The target is a bacterial cold-shock protein, with the sequence MQEGIVKFFNEEKGFGFIVPENGHDDIFVHVSGLISTDIRERDKVTFQTQSGKKGMNAVNVQKINVI

The starting binder is a nanobody (VHH), with the sequence DVQLVESGGGLVQAGGSLGLSCAASGTFSRLMGPGWYRQAPGKQREMVATSIDDDDTLYADSAKGRFTISRDNAKNTVYLQMNSLKPEDTAVYYCNYVFLTSSGRFVKYWGQGTQVTVSS

This is the structural model for those sequences.
């Protein structure tokens, strides 16, 4: 389980990137990997990583402090 | 609007197999990113398998080698074949689809869930 900040999410194309808190490279996120209904720039999120054919993907992406 | 109906859940012995299906119906222009998630009691919902492209699928490590997602685009139906089931696979399984709305935005829709119980 990792934390990060949403760098950008393009709702019209269904993808974006997350900046991991641990300082590693930005991670691609597809809308299909979200658990939250949506995410937007500057949202703090929890996520896990999963390798796909084109590289690392963020999955199980949820906004932090959504109770 | 869109409706998702899961089916195929039930009780199965450990080591057994179970096939789930999820049919999408309603008004929509394009479906993408079908996937399966699950939620066990006291746990958060987690991805089991999801399509991120026509030929790219993500599987949770707990599902790799045992579960297979497939789909029939003509029927707007996604399937999850679960083999070598373990008691820890017990959960409510939710299908999800991503729809492109008329406004050009992708929206995630969830089914109501189907219970899978694996007895030891």

Residues are numbered sequentially along each chain, without an antibody numbering scheme. The site centres on target residues His30 to Ile35, which meet the binder's CDR2, CDR3 and framework Tyr37. CDR3 also reaches the target's Glu11 to Gly14, while CDR2 and nearby framework residues cover the stretch from target Gln50 to Asn60. All structures and outcomes are computed rather than measured, and each binding change reflects how a structure prediction model rates the variant's interface. Every round modifies the best design so far, called the parent sequence.

Following D55H and Y59L in round 1, predicted binding is reduced. Binder Asp55 forms a backbone hydrogen bond to target Lys53, which His55 only grazes, whereas Leu59 keeps the backbone bond to target Gln50. Bonds to target Val31 and Ser32 also disappear, suggesting a disturbance beyond the substituted positions. Neither substitution is kept.

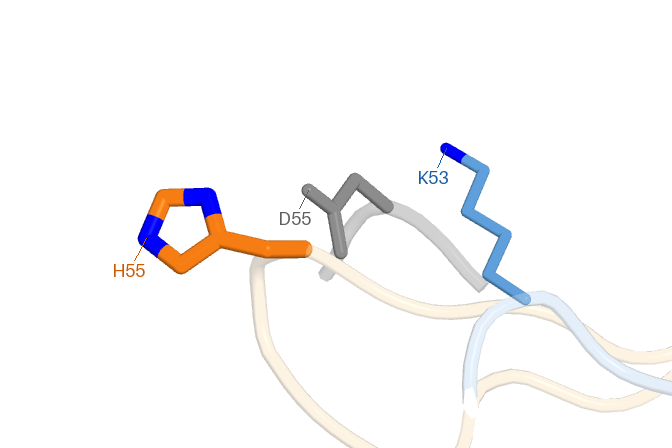
D55H beside target Lys53, with the old side chain in gray, the new one in orange and the target in blue. These views use one predicted model apiece and draw its polar contacts as dashes; a bond that most other predictions lack is treated as absent in the text.

In round 2, the model indicates that D56E and F106N strengthen the interface. Binder Phe106 lies against target Glu12, Lys13, Gly14 and Val31; Asn106 keeps the Val31 contact and hydrogen bonds with target Glu11. Binder Glu56 still holds target Lys53 but leaves Gly52. A small amide may suit this charged loop better than an aromatic ring, although the substitutions are not tested separately. Both enter the parent sequence.

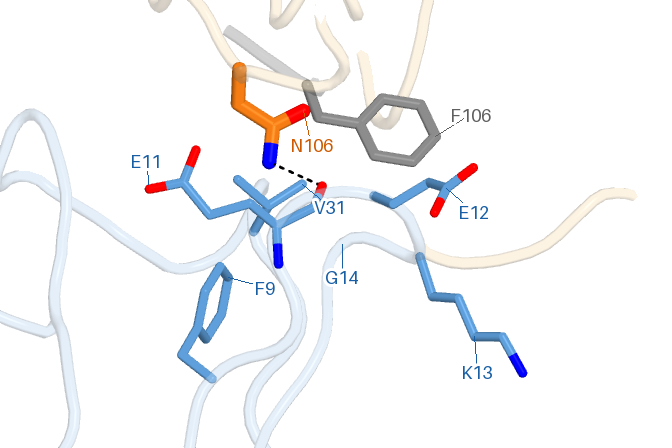
F106N among target Phe9, Glu11 to Gly14, and Val31.

Round 3 combines L58V, G104N and R105L, which are expected to weaken binding. Binder Val58 retains the contact with target Asn57 and adds Gln50, while binder positions 104 and 105 remain peripheral. The loss of binder Ile52's backbone bond to target His30 may contribute, but the contacts offer no clear explanation. The parent sequence stands.

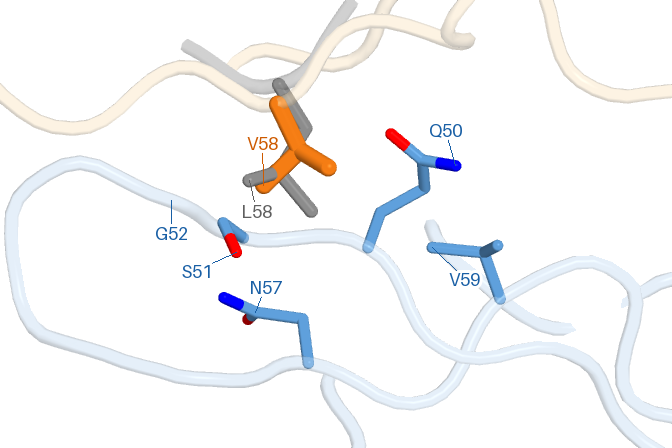
L58V near target Gln50, Asn57 and Val59.

For N106W and K108F in round 4, the prediction is that binding is sharply down. Binder Trp106 adds packing against target Glu11 and Gly14, but its own backbone no longer bonds to Glu11. Binder Phe108 touches target Val31, Leu34 and Thr37, yet cannot donate lysine's hydrogen bond to the Leu34 backbone. Extra packing appears a poor exchange for these polar contacts, and the pair is discarded.

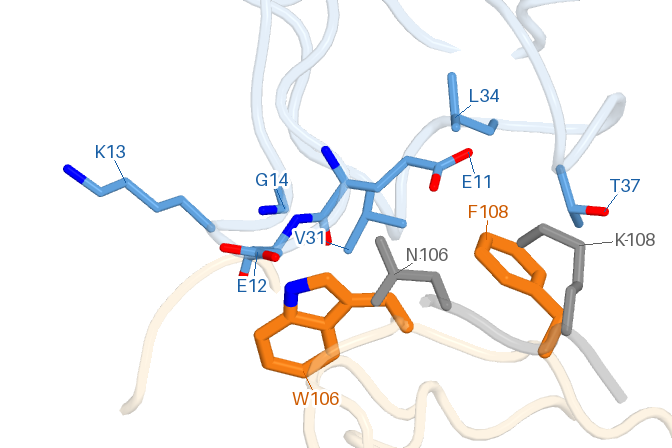
N106W and K108F with target Glu11, Gly14, Val31, Leu34 and Thr37.

When I52L and K108F are introduced in round 5, the modelled complex is weaker. Binder Phe108 again gives up the bond to target Leu34. Binder Leu52 stays against target His30 without the former backbone bond, and binder Asp53 loses its salt bridge to target Lys54. Either substitution could be responsible, and neither is retained.

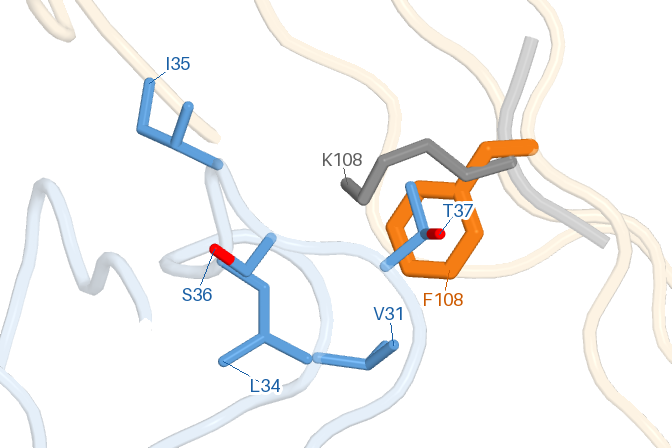
K108F beside target Val31 and Leu34 to Thr37.

Following Y59F and R105K in round 6, predicted binding is essentially unaltered. Binder position 59 bonds to target Gln50 through its backbone, so the tyrosine hydroxyl is plausibly dispensable. Binder Lys105, like arginine, only skims target Glu11 and Asp38. Binder Ile52 loses its bond to target His30, here without evident cost. The parent sequence is unchanged.

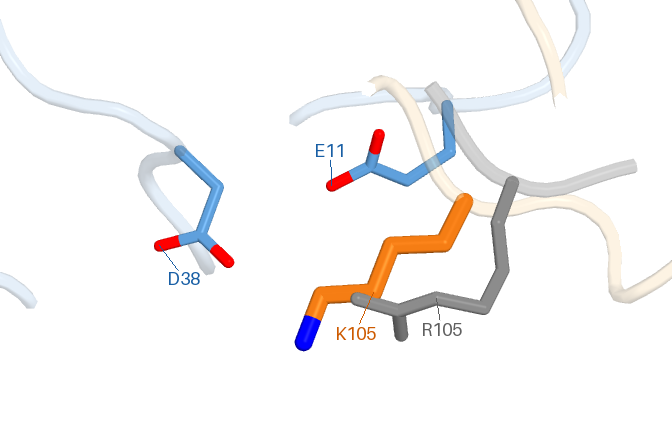
R105K near target Glu11 and Asp38.

According to the model, S29G and K108R in round 7 strengthen the interface. Where binder Lys108 bonds to the backbone of target Leu34, Arg108 also reaches those of Val31 and Ser36. Its broad guanidinium group is well suited to donating to neighbouring carbonyls. Binder Met32 also gains a backbone bond to target His30. Binder position 29 has no stable contact either way, making arginine the likelier, though unproven, cause. Both substitutions are carried forward.

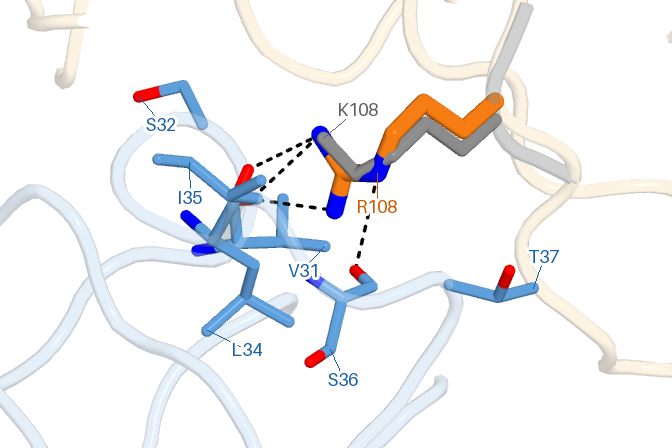
K108R with target Val31, Ser32 and Leu34 to Thr37.

In round 8, E56D, L100R and N106W are expected to weaken binding greatly. Binder Asp56 preserves the contacts with target Lys53, and binder Arg100 gains a salt bridge to target Glu12. However, Trp106 keeps only part of asparagine's bonding to target Glu11, and binder Arg108 loses its packing on target Leu34 and its bond to Ser36. The bulky indole may unsettle CDR3, consistent with round 4. The set is dropped.

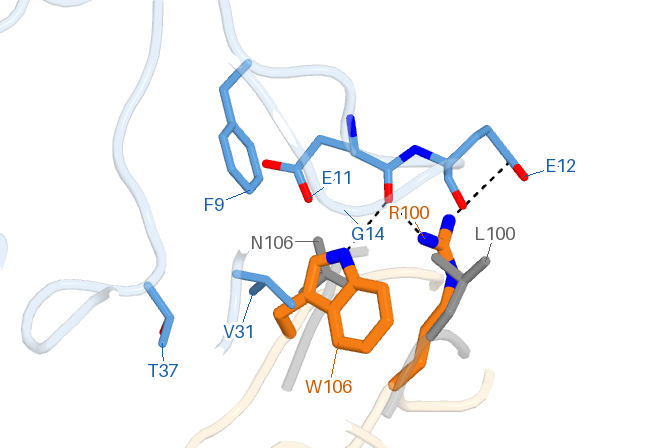
N106W and L100R with target Glu11, Glu12, Gly14, Val31 and Thr37.

The forecast for E56A and L58M in round 9 is that binding falls steeply. Binder Ala56 loses glutamate's packing and hydrogen bond with target Lys53, and the nearby bridge from binder Asp53 to target Lys54 also goes. Binder Met58 spreads from target Asn57 to Gln50 and Val59. Removing an acid beside these lysines plausibly costs more than that packing returns. The parent sequence remains.

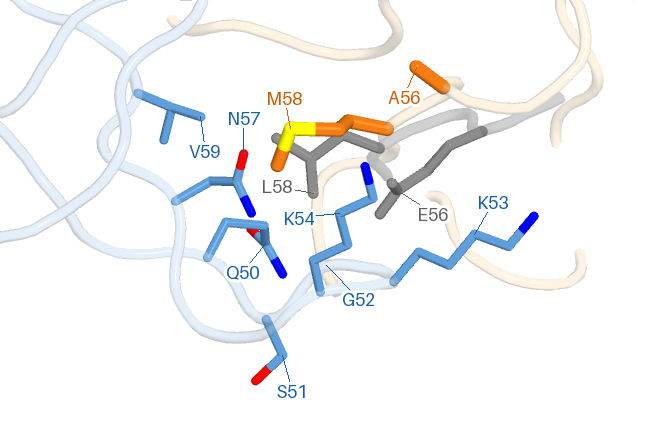
L58M and E56A along target Gln50 to Lys54, Asn57 and Val59.

When round 10 introduces I52P and N106F, the predicted complex is much weaker. Binder Pro52 still touches target His30 but loses the backbone bond, as might follow from proline's missing amide hydrogen. Binder Phe106 rests on target Phe9, Glu11 and Val31 with none of asparagine's hydrogen bonds. This agrees with round 2, although proline may share the cost. Neither is adopted.

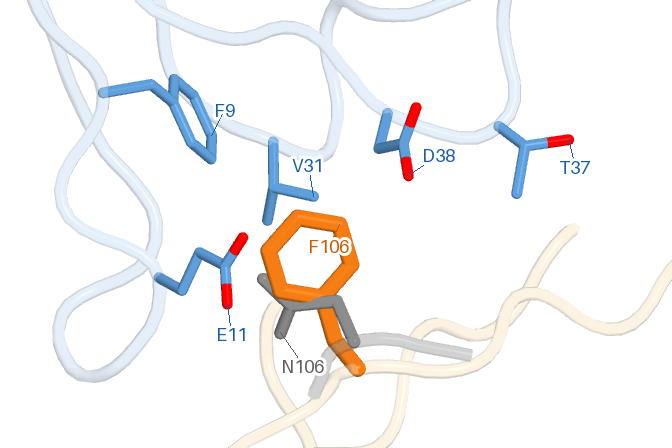
N106F near target Phe9, Glu11 and Val31.

Following R30N and L58N in round 11, computed binding is greatly reduced. Binder Arg30 reaches the backbone of target Glu12, whereas the shorter Asn30 makes no lasting contact. Binder Asn58 adds a hydrogen bond to target Asn57, but contacts elsewhere with target His30, Val31 and Lys54 are lost. Both arginine's reach and leucine's nonpolar surface may matter, and the parent sequence keeps them.

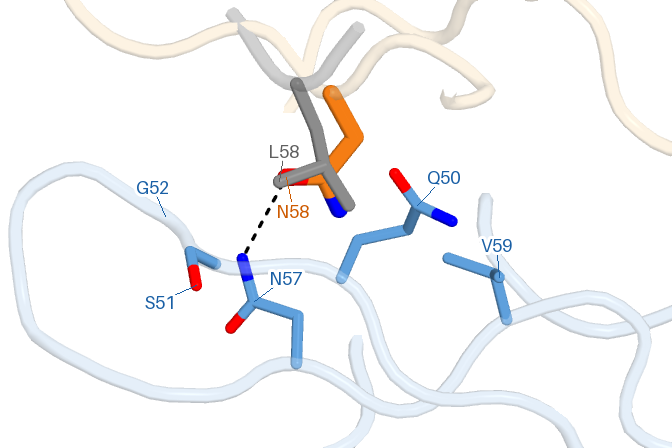
L58N beside target Gln50, Asn57 and Val59.

For round 12, the model finds that G33L, T50S and D55E severely weaken the interface. In the parent sequence, binder Gly33 and Thr50 sit by target Ser32, and binder Asp55 brushes target Lys53. The variant cannot be placed reliably on the target, so its contacts are unknown. Crowding by leucine where glycine leaves room is one possibility. The substitutions are rejected.

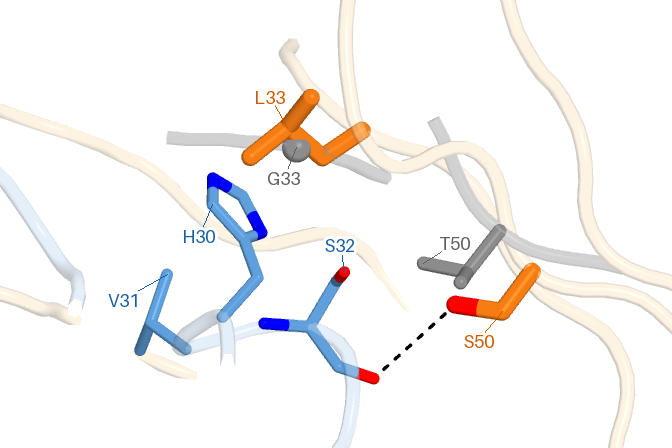
T50S and G33L with target His30, Val31 and Ser32.

V98Q, G104H and R108S, in round 13, are expected to weaken binding substantially. Binder Gln98 still meets target Val31, and binder His104 remains marginal near target Glu11. The conspicuous change is at binder Ser108, which loses arginine's bonds to target Val31, Leu34 and Ser36, presumably because it is too short to reach them. None is carried forward.

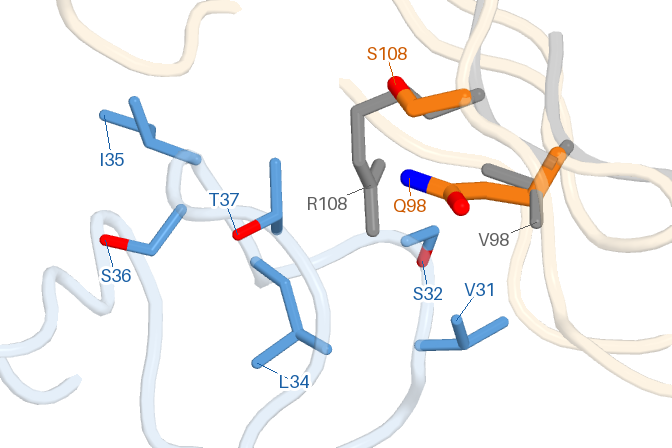
R108S and V98Q near target Val31, Ser32 and Leu34 to Thr37.

For F28I and D54E in round 14, the prediction is that binding is up. Neither binder position makes a persistent target contact before or after. Elsewhere, binder Asp55 gains a backbone bond to target Lys53, while binder Met32 loses its bond to target His30. These contacts do not explain the gain. Both substitutions join the parent sequence.

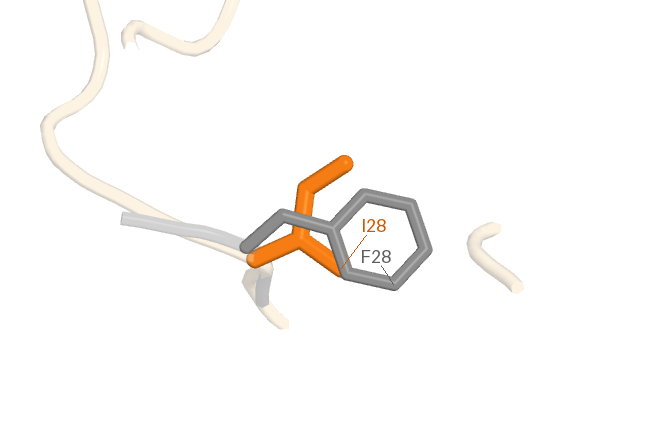
F28I, with no target residue close enough to be drawn.

When S51Y, D53E and N106S are introduced in round 15, the modelled complex is weaker. Binder Tyr51 gains a backbone bond to target Ser32, but binder Glu53 loses the bridge to target Lys54 despite keeping its charge. Binder Ser106 gives up asparagine's bonds and only grazes target Glu11 and Val31, suggesting that polarity alone is insufficient there. The parent sequence is retained.

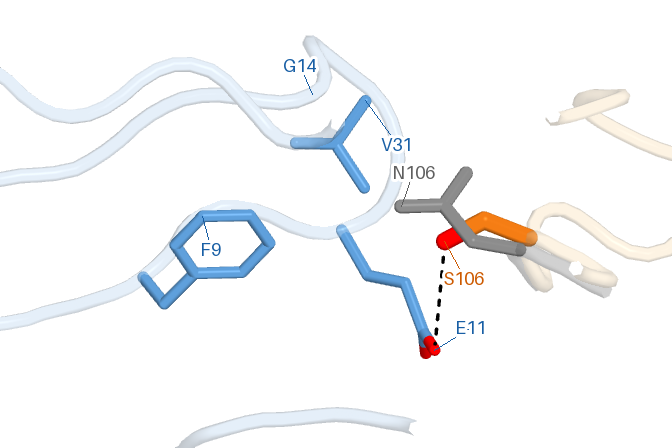
N106S among target Phe9, Glu11, Gly14 and Val31.

In round 16, the model indicates that P34V, I52R and G104K strengthen the interface. Binder Arg52 stays against target His30, exchanging the backbone bond there for a hydrogen bond to target Asn57. Binder Lys104 turns a marginal position into packing and a salt bridge with target Glu12, while binder Val34, like proline, has no regular contact. The bridge to target Lys54 passes from binder Asp53 to Glu56, and bonds to target Ser32 and Lys53 are lost. Better charge pairing may underlie the gain, though no substitution is isolated. All three are kept.

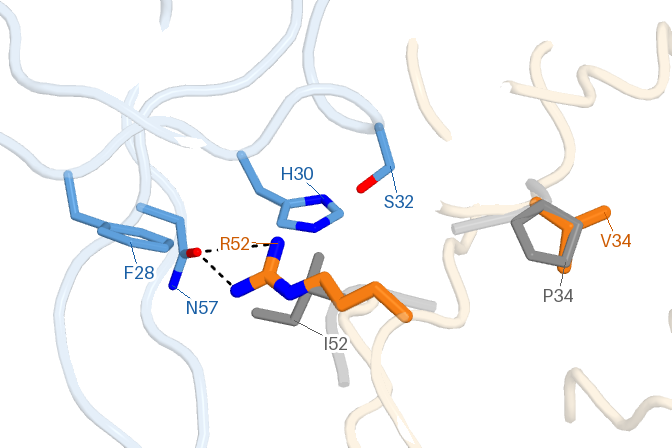
I52R and P34V with target Phe28, His30, Ser32 and Asn57.

Round 17 pairs G33E with R108Q, which together are expected to weaken binding severely. No dependable arrangement of the complex emerges, so any explanation is tentative. Glutamine may fail to reproduce binder Arg108's bonds to the target backbone, and a side chain at binder position 33 may crowd target Ser32, as proposed for round 12. Both are discarded.

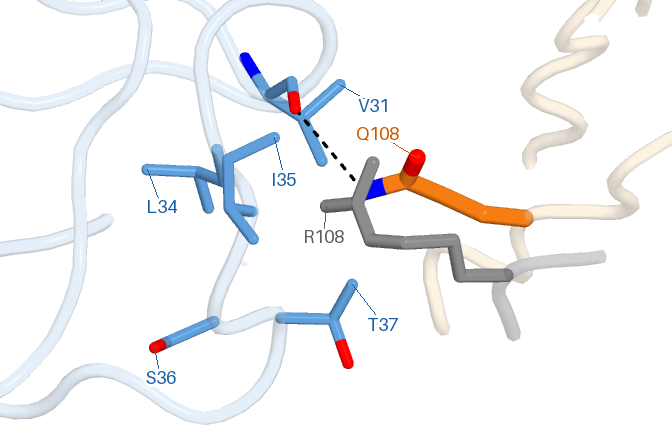
R108Q with target Val31 and Leu34 to Thr37.

The forecast for Y59S, K104Y and R108L in round 18 is that binding is down. Binder Ser59 preserves the backbone bond to target Gln50. Binder Tyr104 touches target Glu12 without a salt bridge, and binder Leu108 trades arginine's hydrogen bonds for packing against target Ile35 and Thr37. Nonpolar contact again seems an inadequate replacement, and the parent sequence stands.

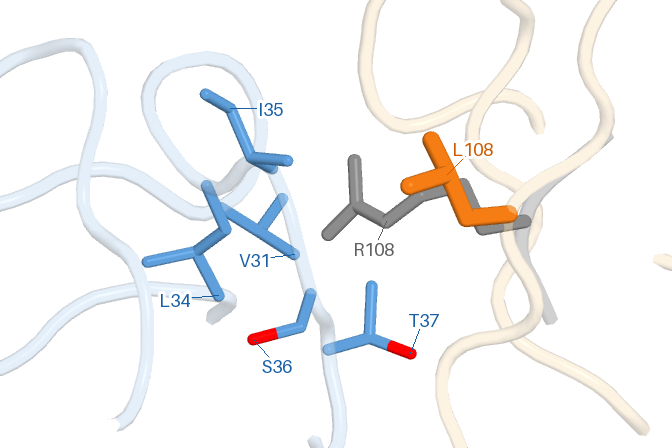
R108L beside target Val31 and Leu34 to Thr37.

When L58I, V98T and R105Y are introduced in round 19, the predicted complex is weaker. Binder Ile58 keeps target Gln50 but loses Asn57, while binder Thr98 still meets target Val31 and binder Tyr105 stays peripheral. Binder Glu56 shifts toward target Gly52 and Lys53, giving up its Lys54 salt bridge. These losses may account for the decline, and the substitutions are not kept.

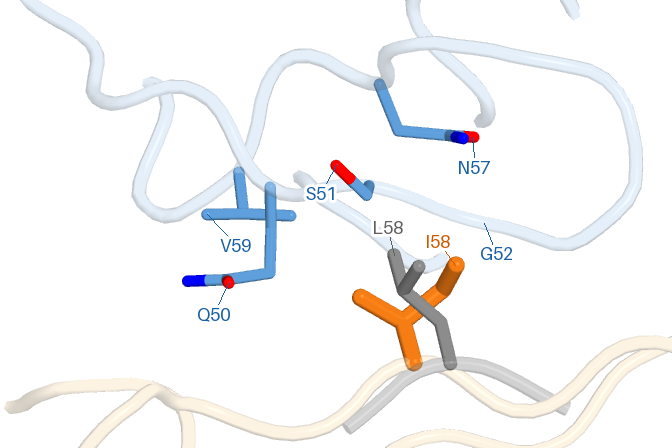
L58I near target Gln50, Asn57 and Val59.

The best design is the product of round 16, carrying F28I, S29G, P34V, I52R, D54E, D56E, G104K, F106N and K108R. Its interface is modelled with confidence, and its predicted binding is far better than that of the starting nanobody. Its sequence is DVQLVESGGGLVQAGGSLGLSCAASGTIGRLMGVGWYRQAPGKQREMVATSRDEDETLYADSAKGRFTISRDNAKNTVYLQMNSLKPEDTAVYYCNYVFLTSSKRNVRYWGQGTQVTVSS

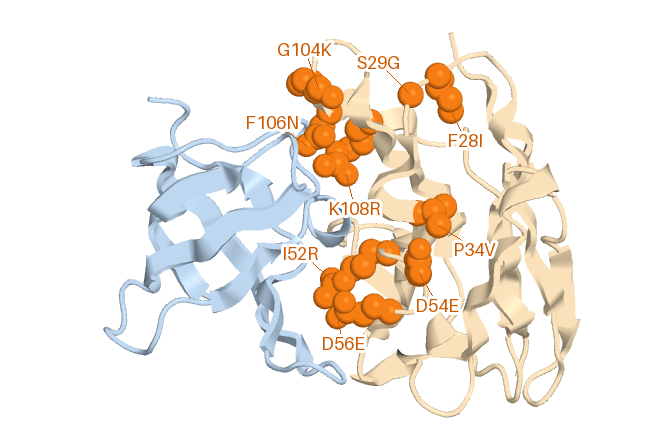
The final complex, with the target in pale blue, the binder in pale orange and the side chains that differ from the start as orange spheres.

Against this target, the predictions favor a binder that hydrogen bonds to exposed backbone and complements the charged loops on either side, although grouped substitutions leave each positional preference an inference. In CDR3, they favor a long, cationic donor at 108, preferably arginine, for the backbone of target Val31, Leu34 and Ser36. They also favor asparagine at 106 for target Glu11 and lysine at 104 for target Glu12. In CDR2, the preferred combination is arginine at 52 against target His30 and Asn57, an acid at 56 beside target Lys53 and Lys54, and leucine at 58 against target Gln50 and Asn57. Binder Tyr37, Met47, Asp61, Val98 and the backbone at 59 support both the starting and final interfaces. The predictions disfavor aromatic residues or serine at binder position 106, uncharged residues at 108, removal of the acid at 56, and bulky replacements for Gly33.